# Answering arginine: a nanobody on a DUF393 domain

This site poses a problem of mixed chemistry. Several arginines and a lysine make it strongly positive, but leucines, a tryptophan and a few acids sit among them. A binder has to answer the charge, cover the greasy patches and still fit closely against an uneven surface.

The target is a DUF393 domain-containing protein from Actinomycetes, and the binder is a nanobody. Residues are numbered sequentially along each chain.

Target sequence: MLHNLVDLVFDGQCGFCTRAAYAIKRLDRKARIRLHPAQRPGVHERFSLTEADTQEAAWAFTHDRSAAGAESINLVLDVTFGTRLFTQFYRLPGIRNLQDLAYTWVAQHRYLLRGTTPWCQSHPGDCHLGTQTAHCSL

Starting nanobody: EVKLVESGGGLVQPGGSLRLSCAASGSISSLSSTGWYRQTPGKQRDLVADISSDGNIFYGDSVKGRFTISRDNTKNTVYLQMNSLKPEDTAVYYCYGEGPDGGLYWGQGTQVTVSS

Structure prediction before any mutation:
Amino acid sequence: MLHNLVDLVFDGQCGFCTRAAYAIKRLDRKARIRLHPAQRPGVHERFSLTEADTQEAAWAFTHDRSAAGAESINLVLDVTFGTRLFTQFYRLPGIRNLQDLAYTWVAQHRYLLRGTTPWCQSHPGDCHLGTQTAHCSL
Amino acid sequence: EVKLVESGGGLVQPGGSLRLSCAASGSISSLSSTGWYRQTPGKQRDLVADISSDGNIFYGDSVKGRFTISRDNTKNTVYLQMNSLKPEDTAVYYCYGEGPDGGLYWGQGTQVTVSS
């Protein structure tokens, strides 16, 4: 079976992160990207992630790979365009270090970056936690 | 827009089986994934099973080996075969589908009760 799908887990309470997810999805002409706000019930269990994992970085999964942070963006781009070039360039030590540094800077300053309506605000049923308080992520 | 309607819920004894159906009013092939959540009163929804457009399947740990998800694109229907049912499987089961924009479409829910 071909590996034509990637699952992207992102912070659905972050407006910049939501804008980034929409921007990537607009490139997705063949519907290969599935979006998962981390606050959707079952997402952490489905992908074997903790809340700390999803607070620190975005994550991407194919049926045989997982990646976080800058690597996750490269994996999503590879699947979107049907190539291996983005992840192959990421594996170079200088490129990896540069992309990881840039990703970390963006992640630390994401609340200063211009965003859109957070995913969980525009899709309130998607982030519901039943009777459990929704304060766990902040 | 896709509307989802569940059927097949009911009362069953422990060890029994039920088959849930989820009929779509639009083309189910336009969804990137379809599946089932369940919700017990006072708890958050649990992801039960998911089947993606490429045929990849996920099961929650508590149901793996007992439940089987399938879909029939020609009938626009998703099925959940539930075997070896336990009292802890008692919940409202919701069908869902993921649209091309990443948002979820939900059914109304069907009650499954496992009780002696």

Both the structures and the binding outcomes here are computed from models of the two proteins together; none of them has been measured.

In the starting model, the binder's Asp50 forms a salt bridge with the target's Arg46, and its Phe58 lies against the same arginine. Binder Ser52 hydrogen-bonds to target Arg34. Framework residues Tyr37 and Leu47 cover target Pro41 and Gly42. Each step below is compared with the running best, which is at first this starting design.

## CDR2 and CDR3 over Arg46 and Arg40

Step 1. With D50W + L104W, is binding to the target tightened or loosened?

Prediction: loosened, by the look of it, and by a wide margin, so the starting design stays. Asp50 had its salt bridge with target Arg46, while Leu104 in CDR3 rested on target Arg40 and Asp126. The model finds no dependable placement for either tryptophan. One likely reason is that Trp50 has no negative charge to offer Arg46, though the swaps were not tested apart.

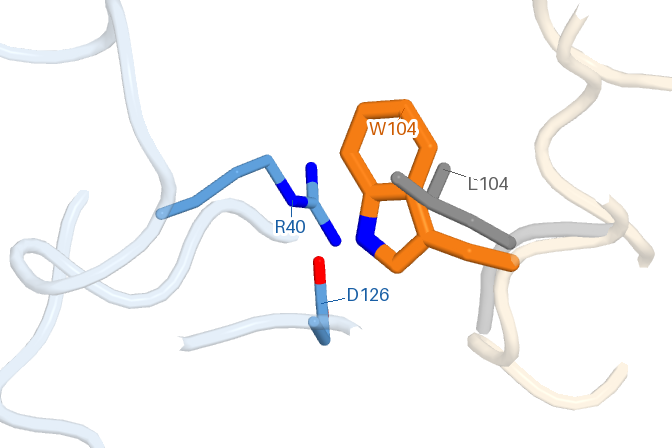
L104W laid onto the earlier pose, with the old side chain gray, the new one orange and target Arg40 and Asp126 blue. Only one of the repeated predictions is pictured each time, with dashes for its possible hydrogen bonds; the description keeps to bonds found in a majority of the models.

Step 2. Categorise G102Y + L104Y: affinity-enhancing, affinity-reducing, or affinity-neutral.

Prediction: affinity-reducing, and the starting design is kept. Gly102's main chain hydrogen-bonded to target Arg40, next to Leu104's contact with Arg40 and Asp126. Neither tyrosine settles into a reliable position. Two large rings may crowd this part of CDR3, where one residue had no side chain at all.

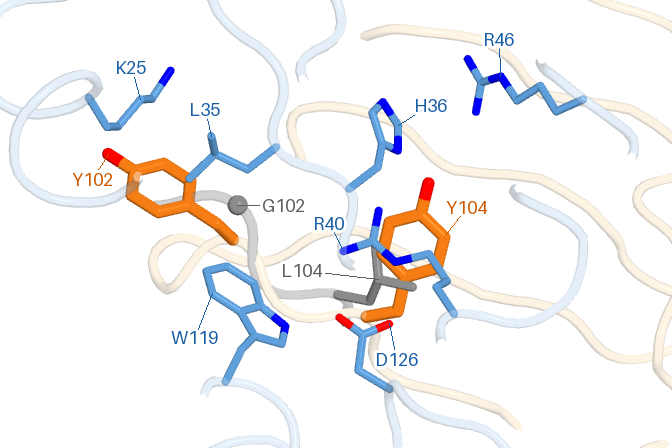
G102Y and L104Y in CDR3, near target Arg40, Trp119 and Asp126.

Step 3. Is F58Y + G102S harmful or helpful?

Prediction: neither, apparently; the pair is not carried forward. Tyr58 stays against target Arg46, as Phe58 did. Ser102 keeps the main-chain hydrogen bond to Arg40, and its side chain adds one to the backbone of target Leu35 while touching Leu35 and Trp119. Elsewhere, binder Ser52 loses its hydrogen bond to Arg34, which may offset the gain.

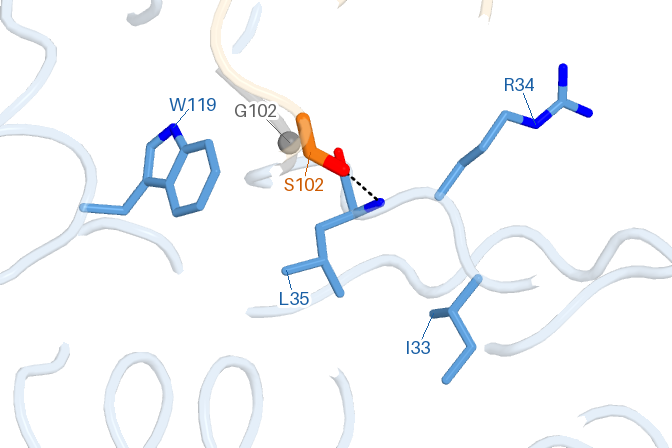
G102S beside target Leu35 and Trp119.

Step 4. Compare the F58Y + P100R variant with the running best: which binds the target more tightly?

Prediction: neither; they look equivalent, and the starting design remains the reference. Tyr58 again holds its place on target Arg46. Pro100's main-chain hydrogen bond to target Lys25 is gone, and Arg100 only comes near that lysine. The binder shifts, and the hydrogen bonds from Ser52 to Arg34 and from Gly102 to Arg40 disappear too. The contacts do not explain why so many losses cost so little.

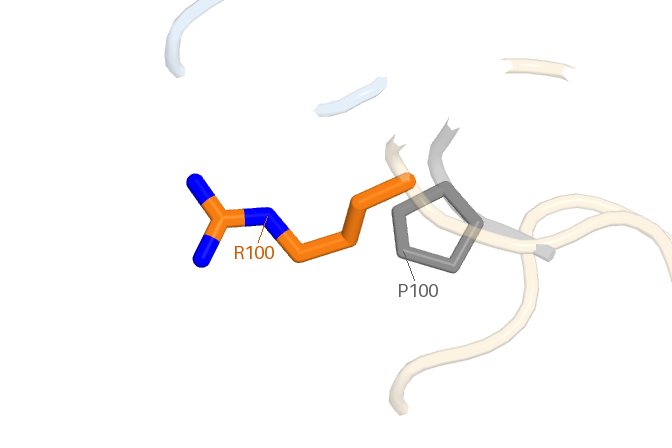
P100R in CDR3, with no target residue close enough to be drawn.

## CDR1 and CDR2 along Arg34

Step 5. With S52Y + G103M, is binding to the target tightened or loosened?

Prediction: loosened, by the look of it, and heavily; the running best is unchanged. Ser52 in CDR2 hydrogen-bonded to target Arg34, and Gly103 in CDR3 only skimmed Trp119 and His123. The model cannot place the new side chains with confidence. Both swaps put a large residue where a small one fitted, so crowding is a reasonable suspicion.

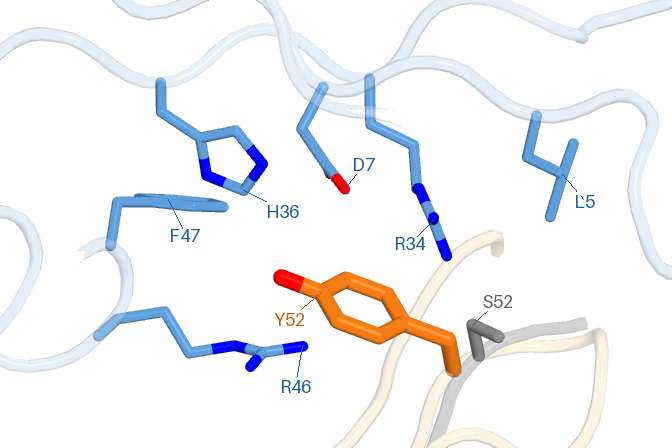
S52Y in CDR2, near target Arg34 and Arg46.

Step 6. Categorise S32D + G102L: affinity-enhancing, affinity-reducing, or affinity-neutral.

Prediction: affinity-reducing, by a large margin, so the pair is dropped. Ser32 in CDR1 sat against target Arg34, and Gly102 gave its main-chain hydrogen bond to Arg40. No trustworthy pose shows what replaces them. An acid near Arg34 looks sensible on charge alone, so the bulk of Leu102 may be the problem, but the pair cannot settle that.

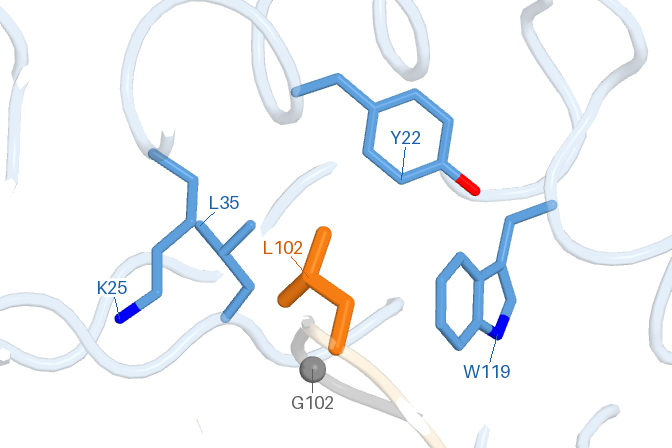
G102L in CDR3, near target Lys25, Leu35 and Trp119.

Step 7. Is S32A + D54G harmful or helpful?

Prediction: harmful, apparently, and the starting design stands. Ser32 touched target Arg34, and Asp54 in CDR2 lay against target Leu5. The new contacts cannot be read reliably. Both swaps trim a side chain that was touching the target, so lost contact is a plausible cause.

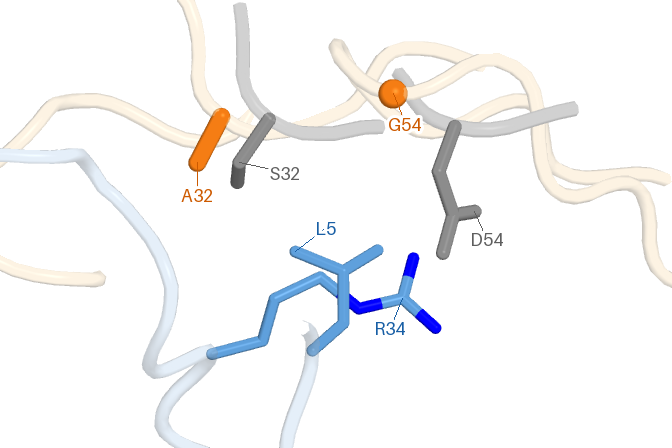
S32A and D54G, near target Arg34 and Leu5.

Step 8. Compare the S32L + G103A variant with the running best: which binds the target more tightly?

Prediction: the S32L + G103A variant, which becomes the running best. Leu32 covers target Ala31 as well as Arg34, where Ser32 reached only the arginine. Ala103, like Gly103, merely grazes Trp119 and His123. Binder Asp50 gains a salt bridge with Arg34, while the hydrogen bonds from Ser52 to Arg34 and Gly102 to Arg40 are lost. Leucine's larger nonpolar surface probably helps, though Ala103 came with it.

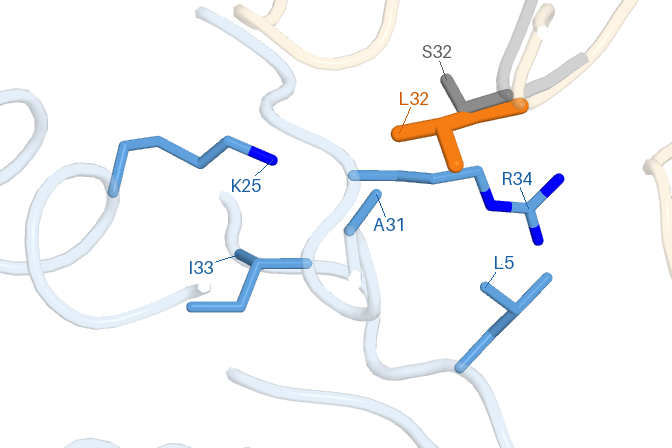
S32L in CDR1, against target Ala31 and Arg34.

## The CDR3 loop beside Leu35

Step 9. With F58Y + G102S, now on the new background, is binding to the target tightened or loosened?

Prediction: tightened, by the look of it, and both swaps are carried forward. Phe58 had touched target Glu45 and Arg46; Tyr58 keeps only Arg46. Gly102 had made only loose contacts. Ser102 now hydrogen-bonds through its side chain to the backbone of Leu35 and through its main chain to Arg40. Two other bonds vanish: Asp61's main chain to Glu45, and Glu98's side chain to the Leu35 backbone. The same pair was neutral on the starting design, so its value seems to depend on its surroundings.

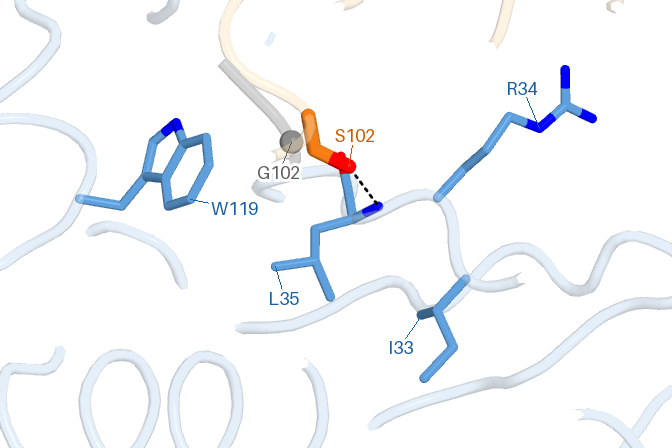
G102S on the new background, beside target Leu35.

Step 10. Categorise Y58I + L104F: affinity-enhancing, affinity-reducing, or affinity-neutral.

Prediction: affinity-reducing, and strongly so; the running best holds. Ile58 scarcely meets target Arg46, and Phe104 keeps Arg40 but loses Asp126. Binder Tyr37 leaves Pro41 to hydrogen-bond with Arg46, Leu47 moves onto Arg46, and Gln44 loses its hydrogen bond to His128. Isoleucine has no aromatic ring to lay against the arginine, which may be part of the cause.

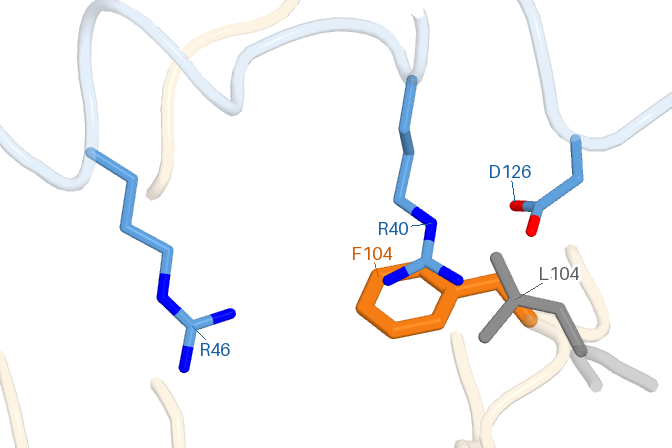
L104F in CDR3, near target Arg40 and Asp126.

Step 11. Is S33G + E98Q harmful or helpful?

Prediction: helpful, apparently, and the pair joins the running best. Gly33 stays as loosely placed near target Arg34 as Ser33 was. Glu98 only rested on Arg34; Gln98 keeps that contact and hydrogen-bonds to both Arg34 and the backbone of Leu35. Leu47 now covers Gly42 and Arg46, and Asp54's side chain hydrogen-bonds to the Leu5 backbone. Glutamine's polar, uncharged side chain appears to suit this spot, although S33G was not tested separately.

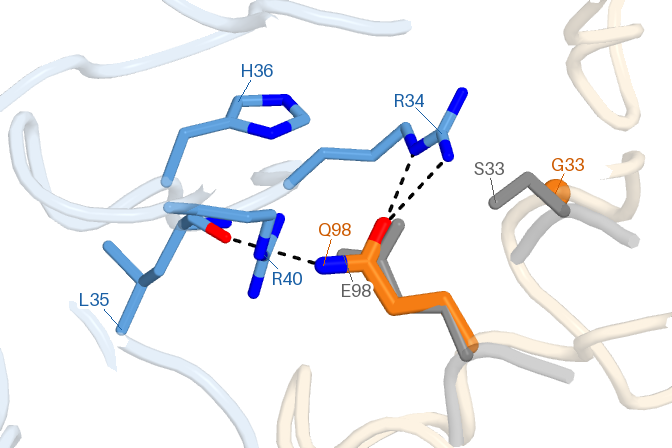
S33G and E98Q, near target Arg34 and Leu35.

Step 12. Compare the L32W + S102W variant with the running best: which binds the target more tightly?

Prediction: the reference does, by a wide margin, and it is retained. Leu32 covered target Ala31 and Arg34, and Ser102 bonded to the Leu35 backbone. With tryptophan at both positions, no convincing pose emerges. Excess bulk is the simplest explanation, but either swap could be responsible.

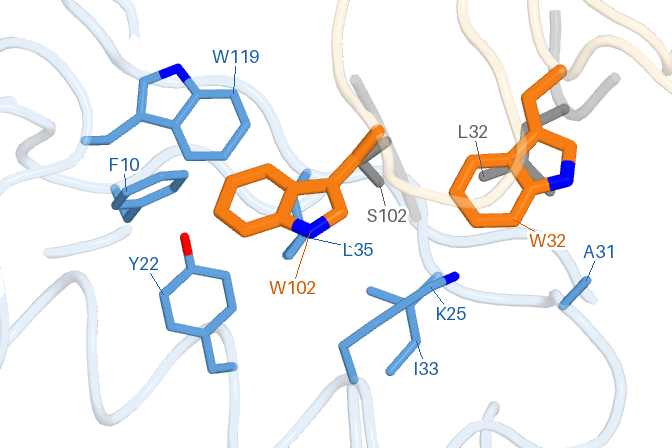
L32W and S102W, near target Ala31, Leu35 and Trp119.

## CDR2 from Arg46 to Leu5

Step 13. With D50S + Y58P, is binding to the target tightened or loosened?

Prediction: loosened, by the look of it, and severely, so nothing changes in the running best. Asp50 was bridging target Arg34 and Arg46, with Tyr58 lying on Arg46. The model offers no clear replacement for either contact. Serine carries no charge and proline no aromatic ring, so both answers to Arg46 are probably weakened together.

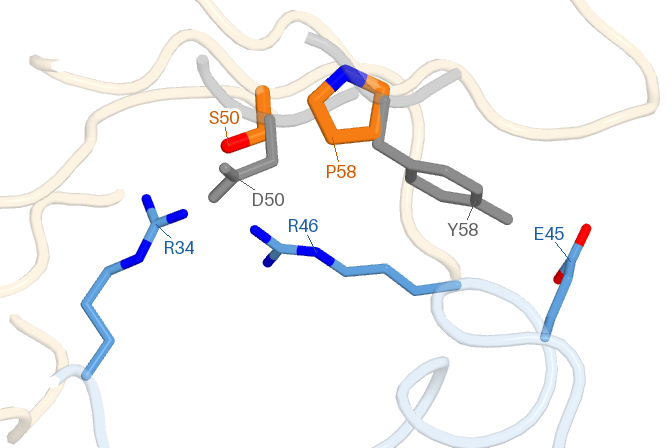
D50S and Y58P, near target Arg34 and Arg46.

Step 14. Categorise S53R + D54K: affinity-enhancing, affinity-reducing, or affinity-neutral.

Prediction: affinity-neutral, and the pair is set aside. Arg53 rests on target Leu5 and hydrogen-bonds to the backbone of Ala31, where Ser53 did little. Lys54 still touches Leu5 but gives up Asp54's hydrogen bond to its backbone. The gain and the loss may roughly cancel.

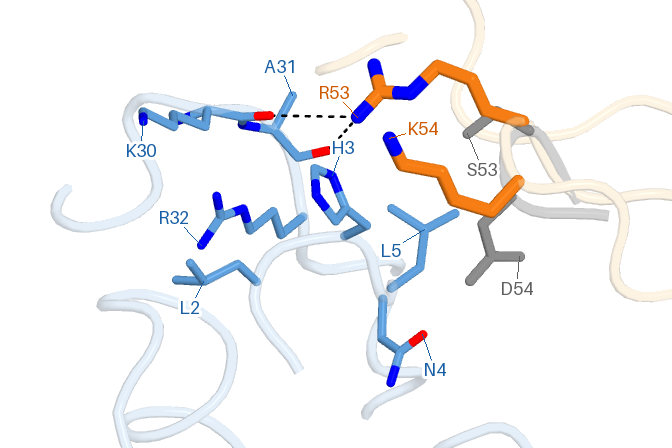
S53R and D54K, near target Leu5 and Ala31.

Step 15. Is D50Y + Q98Y harmful or helpful?

Prediction: harmful, apparently, and to a large degree; the running best survives intact. Asp50 held salt bridges to target Arg34 and Arg46, while Gln98 hydrogen-bonded to Arg34 and the Leu35 backbone. Neither tyrosine finds a credible place. Losing the negative charge between two arginines is a likely contributor.

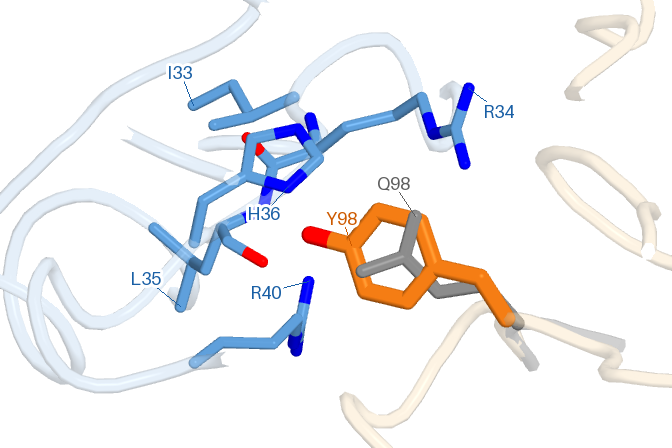
Q98Y laid onto the earlier pose, near target Arg34 and Leu35.

Step 16. Compare the Y58W + A103I variant with the running best: which binds the target more tightly?

Prediction: neither; they look equivalent, and the reference is kept. Trp58 stays on target Arg46 and adds a hydrogen bond to its backbone. Ile103 lies firmly against Trp119 and His123, which Ala103 only brushed. The contacts improve on paper, and nothing in them explains why the prediction does not.

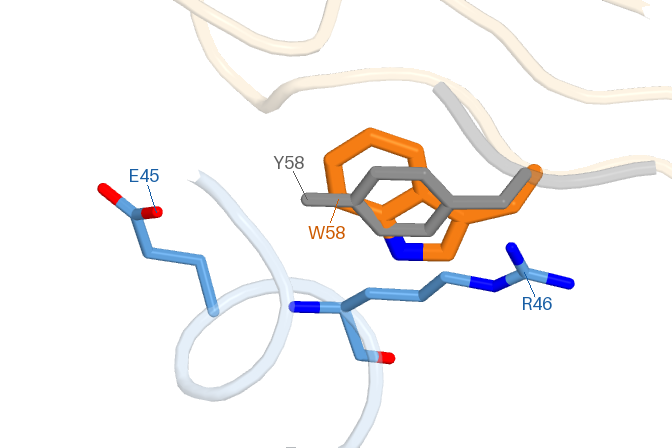
Y58W in CDR2, beside target Glu45 and Arg46.

## The outer contacts of CDR1 and CDR2

Step 17. With L32Q + A103N, is binding to the target tightened or loosened?

Prediction: seemingly neither, and the running best stays. Gln32 hydrogen-bonds to the backbones of target Ala31 and Ile33 and still touches Arg34, but it gives up Leu32's nonpolar contact with Ala31. Asn103 adds a hydrogen bond to His123. Polar bonds may simply be replacing greasy contact here.

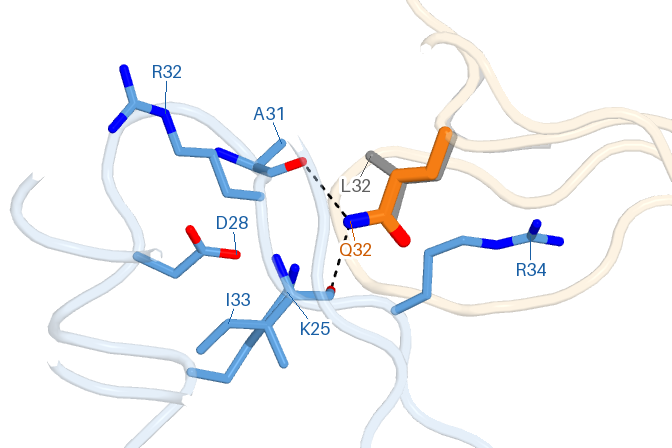
L32Q in CDR1, near target Ala31, Ile33 and Arg34.

Step 18. Categorise G55T + Y58Q: affinity-enhancing, affinity-reducing, or affinity-neutral.

Prediction: affinity-reducing, by a large margin, so the pair is rejected. Thr55, like Gly55, has no steady partner on the target. Gln58 hydrogen-bonds to Arg46 and its backbone but no longer lies against it as Tyr58 did. Ser102's main chain gains a bond to Arg40, while Gln44 loses His128, Leu47 loses Gly42 and Asp54 loses the Leu5 backbone. The missing aromatic ring may matter, but the contacts do not fully account for so steep a drop.

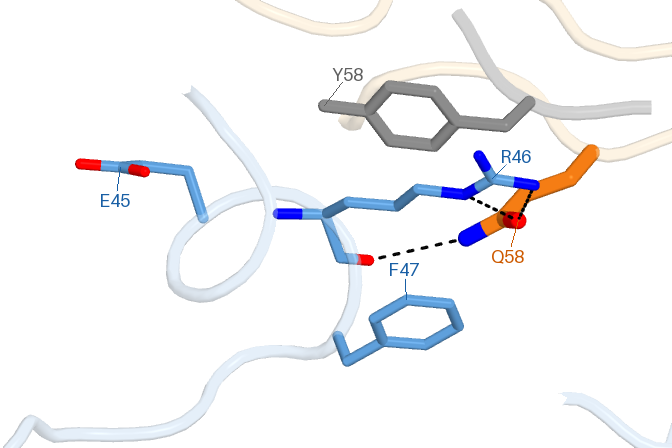
Y58Q in CDR2, near target Glu45 and Arg46.

## The finished interface

The overall best is the design reached at step 11, carrying S32L, S33G, F58Y, E98Q, G102S and G103A. It is predicted to bind far better than the starting nanobody, and its modelled interface is a confident one.

Final nanobody: EVKLVESGGGLVQPGGSLRLSCAASGSISSLLGTGWYRQTPGKQRDLVADISSDGNIYYGDSVKGRFTISRDNTKNTVYLQMNSLKPEDTAVYYCYGQGPDSALYWGQGTQVTVSS

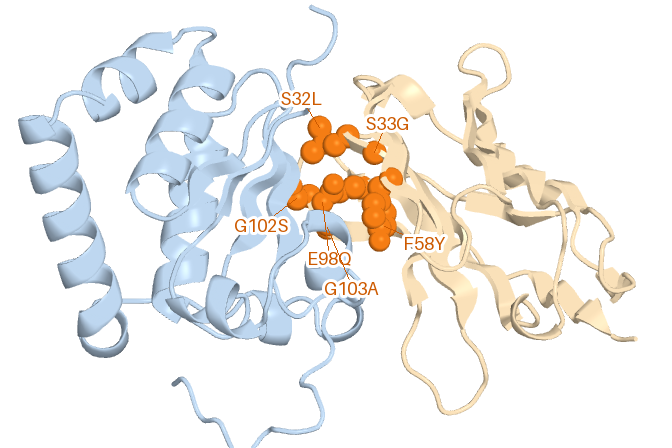
The whole final complex, with the target pale blue, the nanobody pale orange and the side chains that differ from the start shown as orange spheres.

## What this target wants from a binder

The predictions favor an acid at binder position 50, facing target Arg34 and Arg46. Tryptophan, serine and tyrosine there all came with large losses, though always alongside a second swap. At position 58 they favor an aromatic residue against Arg46: tyrosine and tryptophan hold up, while isoleucine, proline and glutamine appear only in pairs that fail badly.

Position 32 favors a medium-sized side chain over Ala31 and Arg34. Leucine does best, glutamine looks equivalent, and alanine, aspartate and tryptophan sit in losing pairs. Position 98 suits glutamine, which can bond to Arg34 and the Leu35 backbone; tyrosine is a poor bet.

In CDR3, position 102 calls for something small, with serine favored once Leu32 and Ala103 are present. Leucine, tyrosine and tryptophan there are best avoided. Leu104 is worth keeping, since every aromatic replacement came in a losing pair. Position 103 is more tolerant: alanine, isoleucine and asparagine all appear in pairs that hold or gain, but methionine does not.

Around Leu5, Asp54 can apparently give way to lysine when Arg53 comes with it, whereas glycine appeared in a losing pair. The broad lesson is to meet the arginines with one well-placed acid and one aromatic ring, keep CDR3 slim beside Leu35, and remember that a swap's predicted value can change with its neighbors.